A nanobody against archaeal ribonuclease P protein component 2

The starting design was a 112-residue nanobody that sat side-on against ribonuclease P protein component 2 from Archaea, using its framework as well as its CDR loops. All structures and binding outcomes described here were computed rather than measured.

Target sequence: MILPSSRHKKRYIYFEVISDEKVFKDEVKKGIYDTALRFLGEDGFSKAGIQIVNDNIIRVDSQYKDTMIAVLSLVRRIGEKQIVINTLKTSGSIKKLAKNEVLKKDGKRFSQ

Starting design: EVQLVESGGGLVQAGGSLRLSCVASGIILERSVLAWYRQPPGNERDWVATISSEIPRSADSVKGRFTVSRDNAKNTLYLQMNSLEPEDTATYYCWDLKRQIWGQGTLVTVSS

Predicted complex (target, then binder):
């Protein structure tokens, strides 16, 4: 029988990183994963289906979209560097987000 | 057993203020990550603000106008909304990250 439609769907979250210091993409990814694991636990982390698919796009199970946005709002520090992660856009289609990411991506890797 | 109950919504003129409350029962909110979300009519639920260890974060669209806070003695989360605009019209939901539970919502209608 048909399952609730949201259980199988993915959502993509486009975010930007704001910092007074340069923060590398691998540091951002680690910080996001560490924060998600800390606040969701191993069970919640696994159920959320978190995958950072580009430097600035996160894929999650659709029912965890709101959860992941809250988690991103809790990422405040990577090492000694203070950062802010802003959620800019969400979509069920990575193609829509990839257009925006391509237009902005090079500037974000080194400054924010 | 665990419940979050929002209150304080209503009809208000643009430029006005409202204070929303979210009372928790069955848990102690002191060490919880708490958030407000809102769902405008006919739209998806949007993040408004998160508070962790008394440190708040809010969406850019409400920064400077909305303030999230917590009263641990009353086990209550608050959202102070100032300078309300018609686009703030939505059902506002309280949310607890740890338990992934939502309140039932309180409707805020801002008229011009």
């Amino acid at each position: 029988m048909i399952l609730p439609s949201s259980r199988h769907k993915k959502r993509y979250i486009y975010f930007e990183v704001i910092s007074d210091e340069k923060v590398f993409k691998d540091e951002v990814k680690k910080g996001i994963y560490d924060t998600a694991l800390r606040f969701l636990g191993e069970d919640g982390f696994s159920k959320a289906g978190i995958q950072i698919v580009n430097d600035n796009i996160i894929r999650v199970d659709s029912q965890y979209k709101d959860t992941m946005i809250a988690v991103l709002s809790l990422v405040r520090r990577i090492g000694e560097k203070q950062i802010v992660i802003n959620t800019l856009k969400t979509s069920g289609s990575i193609k829509k987000l990839a257009k925006n990411e391509v237009l902005k991506k090079d500037g974000k890797r080194f400054s924010q | 057993e665990v419940q979050l109950v929002e209150s304080g919504g209503g009809l208000v003129q643009a430029g006005g203020s409202l204070r929303l409350s979210c009372v928790a029962s069955g848990i102690i909110l002191e060490r919880s990550v708490l958030a407000w979300y809102r769902q405008p009519p006919g739209n998806e639920r949007d993040w408004v603000a998160t508070i962790s260890s008394e440190i708040p974060r809010s969406a850019d669209s409400v920064k400077g106008r909305f303030t999230v806070s917590r009263d641990n003695a009353k086990n209550t989360l608050y959202l102070q909304m100032n300078s309300l605009e018609p686009e703030d019209t939505a059902t506002y939901y309280c949310w607890d990250l740890k338990r992934q539970i939502w309140g039932q919502g309180t409707l805020v209608t801002v008229s011009s």

Numbering runs sequentially along each chain, without an antibody scheme. The nanobody lay along the target helix spanning Lys65 to Leu74. At one end, its Tyr37, Arg45 and Trp102 gathered around target Asp66, and its Glu44 formed salt bridges with target Arg11 and Lys65. Further along, its Trp95 covered target Thr67 and Ala70, and its Trp47 covered Ile69 and Ser73. Binder Val33 and Leu97 reached Phe39 on a neighboring target helix. In CDR2, Thr50 hydrogen-bonded to target Ser73, Ile55 rested on target Arg76, and Arg57 hydrogen-bonded to the backbone of target Ser73 and Ile85. Each variant was built on and compared with the best design so far, the baseline.

After S52M and L97D, the binder was predicted to hold the target far more loosely than the baseline did. Binder Ser52 had only grazed target Leu74, while Leu97 in CDR3 had packed against target Phe39. The variant had no reliable pose. A carboxylate is a poor substitute for leucine beside an aromatic ring, but the methionine may also have contributed.

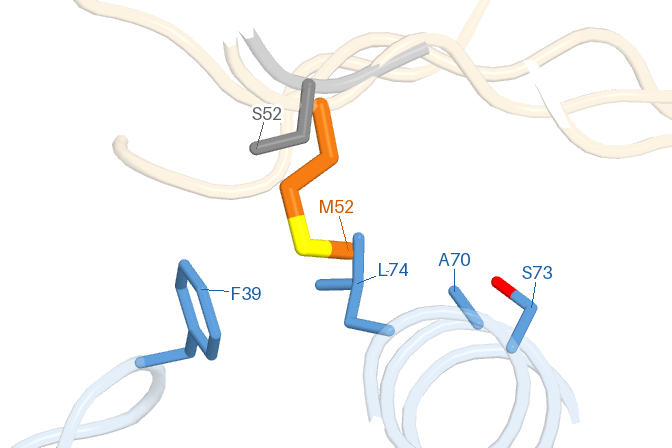
S52M near target Phe39 and Leu74, with the variant laid onto the earlier pose; in close-ups the old side chain is gray, the new one orange and the target's residues blue. Only one of the repeated predictions is pictured each time, with dashes for its possible hydrogen bonds; the text goes by what most predictions agree on, which may be fewer bonds.

For R57K, the computed verdict was unfavorable. The arginine had packed on target Ser73 and bonded to the backbone there and at Ile85; with lysine, the complex could not be placed with confidence. Since the charge was retained, I infer that the broad guanidinium group, which can donate hydrogen bonds in several directions, mattered more than charge alone.

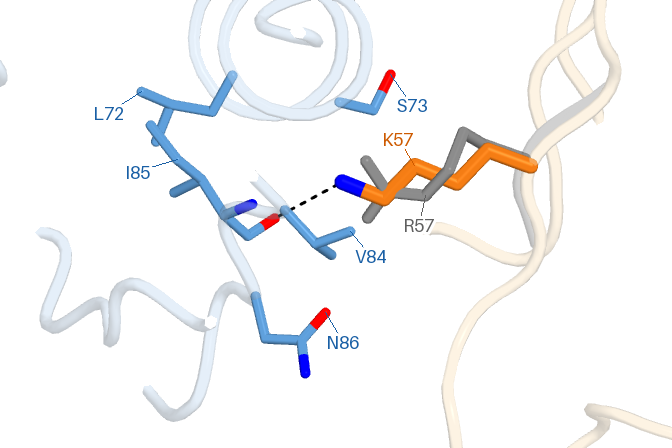
R57K beside target Ser73, Ile85 and Asn86.

Given S52G and R57L, the model expected greatly diminished binding. Again no dependable pose emerged. Glycine removed a side chain that scarcely reached target Leu74, whereas leucine could not donate the arginine's hydrogen bonds to the target backbone. The latter seems the likelier cause, though this variant did not separate them.

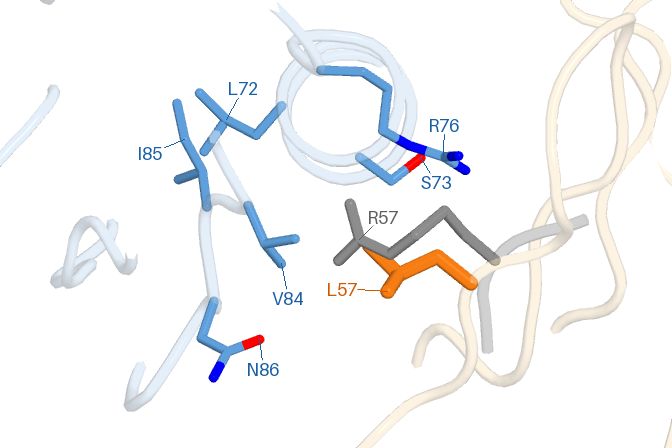
R57L with target Ser73, Val84 and Ile85.

Taken on its own, Q100R appeared to favor binding in the prediction. The CDR3 glutamine had merely brushed target Leu40, Tyr64 and Thr67. The longer arginine packed on Tyr64 and hydrogen-bonded to the backbone of Gln63 in the same target loop, apparently outweighing the loss of binder Arg45's backbone hydrogen bond to target Lys65. This became the baseline.

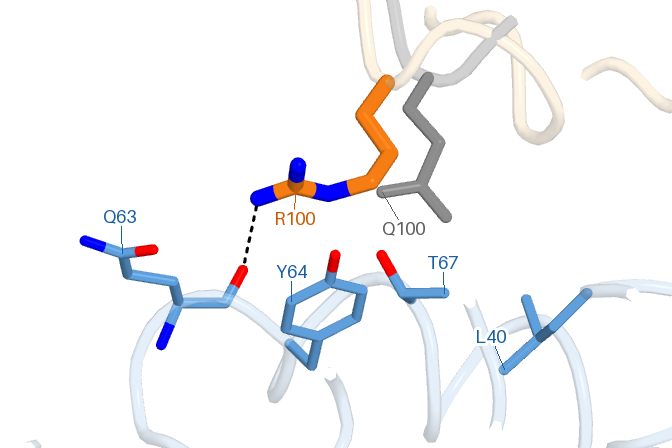
Q100R beside target Gln63, Tyr64 and Thr67.

R57L with L97I came out as a large predicted loss. Binder Arg57 had been bonded to the backbone of target Ser73, and Leu97 had lain against target Phe39; the variant yielded no trustworthy pose. Isoleucine kept the hydrophobic character, but its effect could not be disentangled from removing the arginine.

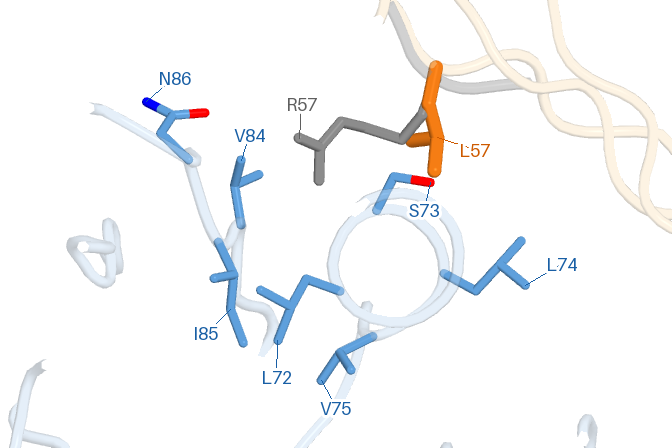
R57L near target Ser73 and Ile85, with the variant laid onto the earlier pose.

Carrying S52E, I55L and L97T, the binder was expected to be much weaker than the baseline. The original residues had touched target Leu74 lightly and packed on Arg76 and Phe39, respectively, and the new arrangement was too uncertain to read. Introducing a charge and shortening a hydrophobic side chain near the Phe39 and Leu74 patch were both plausible liabilities.

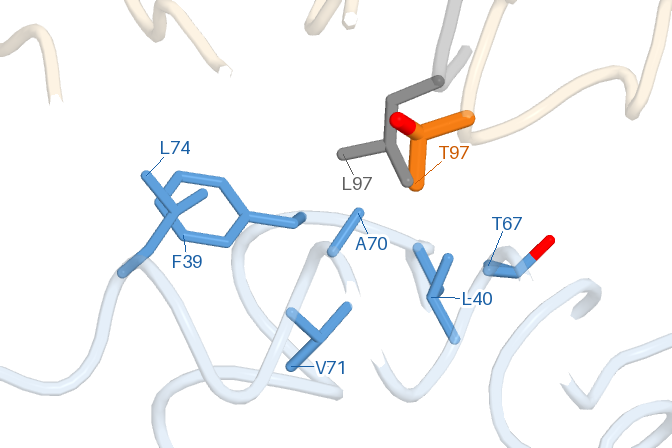
L97T among target Phe39, Leu40 and Ala70.

After I55L alone, the modelled binder held on more tightly than the baseline. Where isoleucine had packed on target Arg76, leucine bonded to that residue through its own backbone, and binder Arg57 gained a hydrogen bond to target Asn86. Moving the side-chain branch away from the main chain may have let CDR2 settle differently. The edit was kept, and it suggested that Leu55 had not been the trouble in the preceding variant.

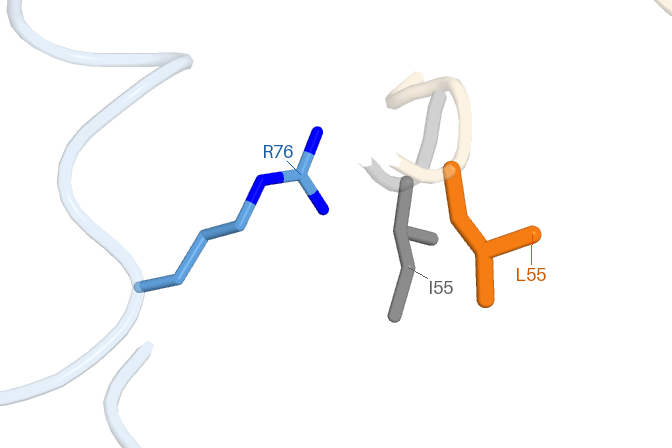
I55L next to target Arg76.

For T50V, L55R and P56A together, the predicted verdict was strongly unfavorable. Valine still packed on target Leu74 but lacked the hydroxyl that had bonded to Ser73. Binder Arg55 packed on target Arg76 and bonded to the backbone of Val75, replacing leucine's backbone bond, while Ala56 lost proline's slight touch on Arg76. The missing hydroxyl, neighboring positive charges or a more flexible loop could each have cost something.

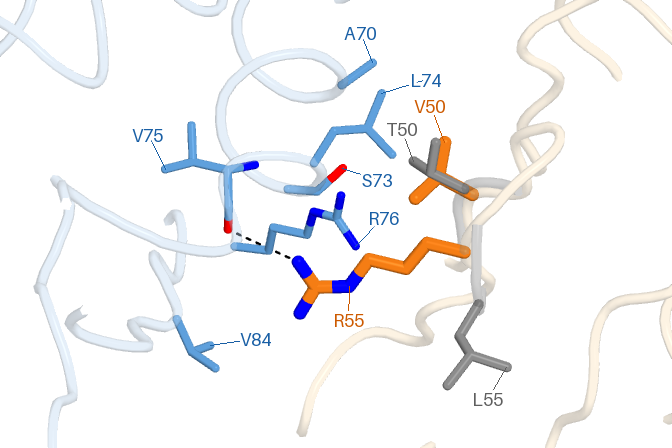
L55R and T50V with target Ser73, Leu74, Val75 and Arg76.

Given L29V and S52Y, the model expected improved binding. Position 29 in CDR1 made no steady contact before or after. Tyr52, however, packed on target Phe39, where serine had only skimmed Leu74, making aromatic packing the likely, though not isolated, explanation. Binder Leu55 now also packed on target Arg76, Leu97 traded target Ala70 for Leu40, and Glu54 lost a salt bridge to Arg76. Both edits went into the baseline.

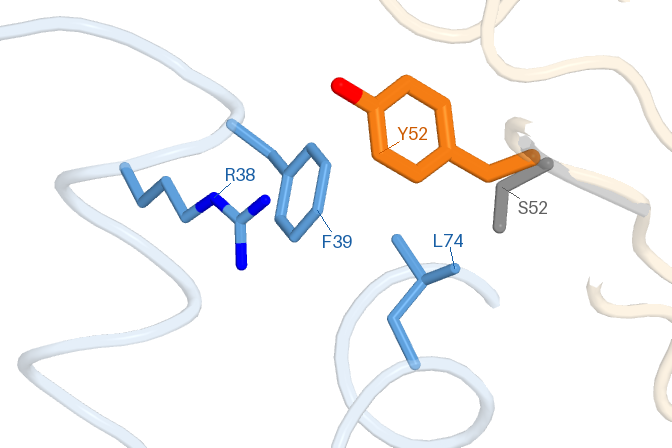
S52Y beside target Arg38, Phe39 and Leu74.

By itself, S53E appeared neutral for predicted binding. Neither serine nor glutamate made lasting contact with the target from this CDR2 position, so the added charge presumably found no partner. It was not retained.

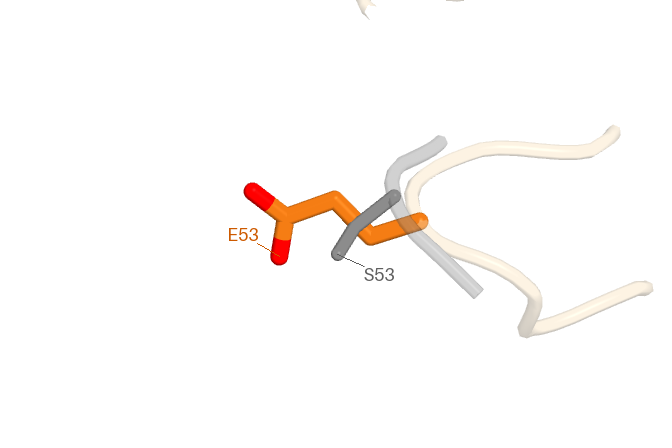
S53E, with no target residue close enough to be drawn.

T50L, L55N and R57M were judged a large computed loss. Leu50 packed on target Ala70, giving up threonine's contacts with Ser73 and Leu74, and Asn55 hardly reached Arg76. Met57 lay against target Leu74 and Arg76 without the arginine's bonds to Ser73, Ile85 and Asn86. Binder Tyr52 gained a hydrogen bond to target Arg38, but Val33 left target Leu74 and Leu97 left Leu40. Much of CDR2's polar anchoring had gone at once.

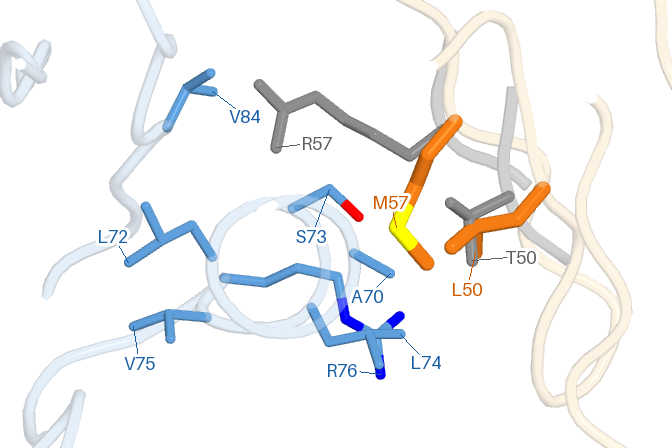
R57M and T50L with target Ala70, Ser73, Leu74 and Arg76.

Carrying I28S, L55Y and P56I, the binder was predicted to be stronger than the baseline. Position 28 stayed clear of the target. Binder residues 55 and 56 both gave up backbone bonds to target Arg76, and Ile56 made no steady contact. Tyr55, though, packed on both Leu74 and Arg76 and hydrogen-bonded to the backbone of target Ser73. A hydroxyl-bearing ring plausibly suits the end of this helix, although the other edits may have helped. All three were carried forward.

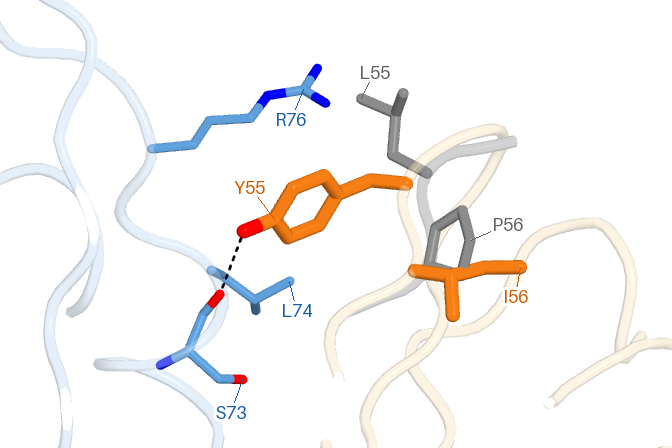
L55Y and P56I near target Ser73, Leu74 and Arg76.

After Y52P and R57T, the predicted hold was far looser than the baseline's. Proline packed on target Leu74 in place of tyrosine's contact with Phe39. Threonine bonded to target Ser73 and packed there and on Arg76, but no longer reached Ile85 and Asn86 on the strand. Binder Tyr55 shifted its backbone partner from target Ser73 to Leu74, and Val33 lost Leu74. The shorter side chains apparently could not span the same surface.

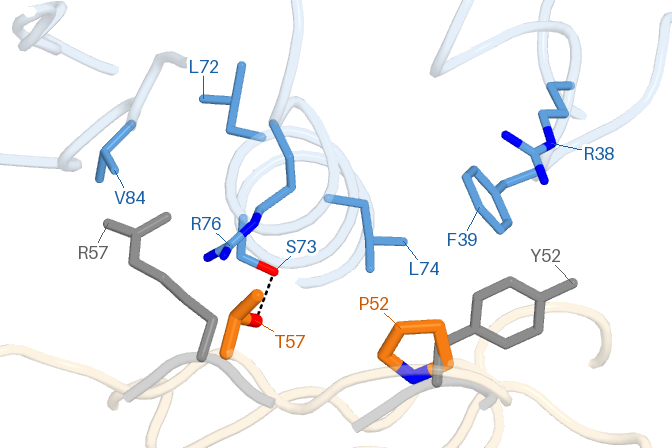
R57T and Y52P with target Phe39, Ser73, Leu74 and Arg76.

For Y55R with R57M, the modelled verdict was unfavorable. Arg55 made only glancing contact with target Arg76, losing tyrosine's packing and its bond to Ser73. Met57 packed on target Ser73, Leu74 and Arg76 without bonding to the strand, and binder Val33 again slipped off Leu74. Moving the positive charge from position 57 to 55 did not reproduce its interactions.

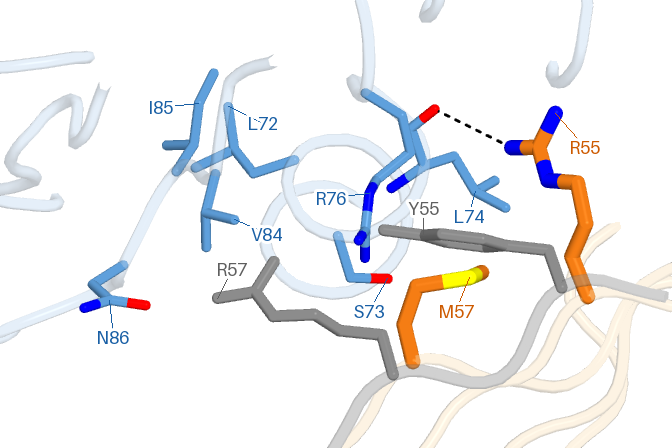
R57M and Y55R with target Ser73, Arg76, Ile85 and Asn86.

Given R57L alone, the model expected diminished binding. Leucine kept the packing on target Ser73 and added Val84, but lost the hydrogen bonds to the Ile85 backbone and to Asn86. With nothing else edited, this was good evidence that hydrophobic contact could not replace the arginine's polar bridge to the strand.

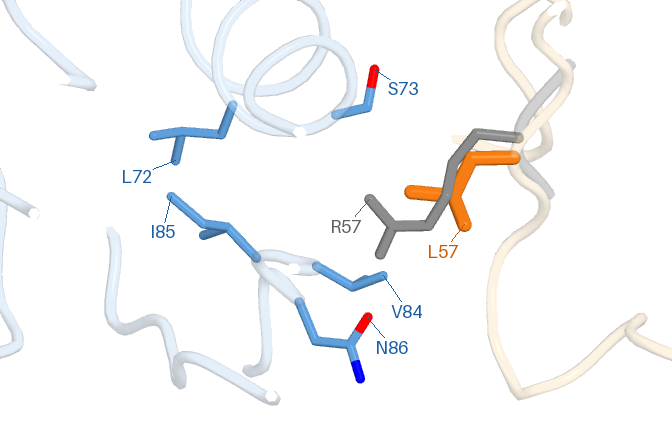
R57L beside target Ser73, Val84, Ile85 and Asn86.

Taken together, Y52L and R100W appeared to disfavor binding strongly in the prediction. Leu52 packed on target Phe39 and Leu74, and Trp100 preserved the packing on Tyr64 and Thr67 but lost the bond to the Gln63 backbone. Binder Val33 left target Leu74 and Tyr55 lost its bond to Ser73, while Arg57 gained a bond to the Ser73 backbone and Arg45 a salt bridge with target Asp66. The lost hydrogen bonds may have mattered, but these mixed changes do not fully explain so large a drop.

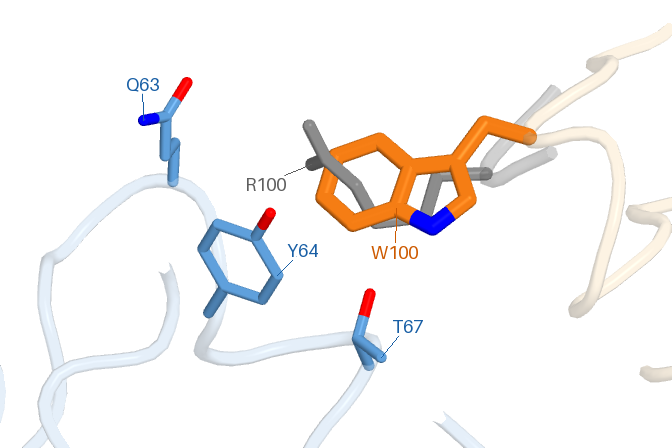
R100W against target Gln63, Tyr64 and Thr67.

W95N with R100H came out neutral in the computation. Asn95 only brushed target Thr67, where tryptophan had covered Asp66, Thr67 and Ala70. His100 kept the bond to the Gln63 backbone and the packing on Tyr64, and added a hydrogen bond to Thr67. Binder Arg45 engaged target Lys65 and Asp66, while Val33 and Leu97 lost Leu74 and Phe39, respectively. Polar gains may have offset the lost packing, and the baseline stayed as it was.

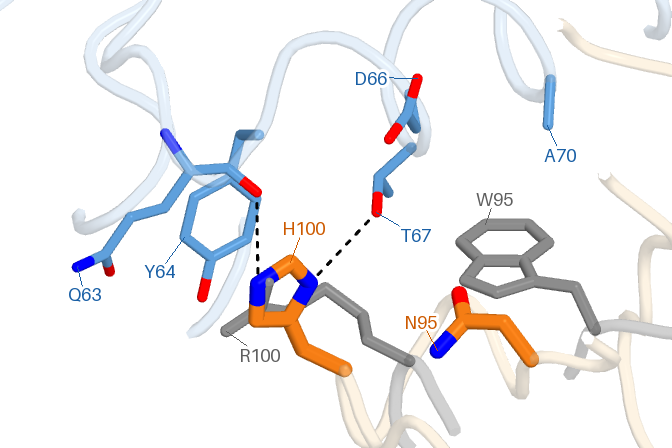
R100H and W95N with target Gln63, Tyr64, Asp66, Thr67 and Ala70.

The best design overall therefore carried I28S, L29V, S52Y, I55Y, P56I and Q100R. It had a confidently modelled interface and was predicted to bind far better than the start.

Final design: EVQLVESGGGLVQAGGSLRLSCVASGISVERSVLAWYRQPPGNERDWVATIYSEYIRSADSVKGRFTVSRDNAKNTLYLQMNSLEPEDTATYYCWDLKRRIWGQGTLVTVSS

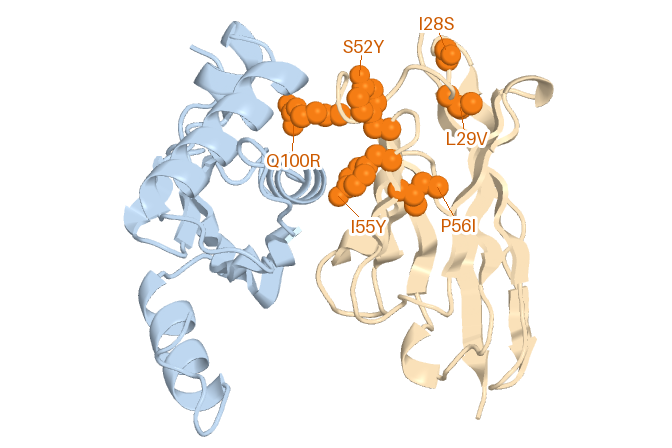
The whole final complex, with the target pale blue, the binder pale orange and the side chains that differ from the start as orange spheres.

The predictions favor a binder that covers the target's Lys65 to Leu74 helix and is pinned by hydrogen bonds at both ends. At one end, binder position 57 wants arginine, reaching target Ile85 and Asn86; every variant replacing it fared worse, including lysine and leucine alone. At the other, position 100 favors a side chain that packs on target Tyr64 and bonds to the Gln63 backbone, as arginine did and histidine also could. The favored design set Tyr52 on target Phe39 and Tyr55 across Leu74 and Arg76, though each arrived with other edits.

Around these, the predictions support keeping the binder's Thr50 hydroxyl at target Ser73, hydrophobic Val33 and Leu97 at Phe39, and the unedited framework contacts from Tyr37, Glu44, Trp47 and Trp102. Trp95 could be replaced in one combination, and position 53 tolerated a charge. The clearest thing to avoid is trading the hydrogen bonds of Arg57 for hydrophobic packing. On evidence from combined edits only, the predictions also caution against nonpolar residues at 50, arginine or asparagine at 55, tryptophan at 100 and polar residues at 97.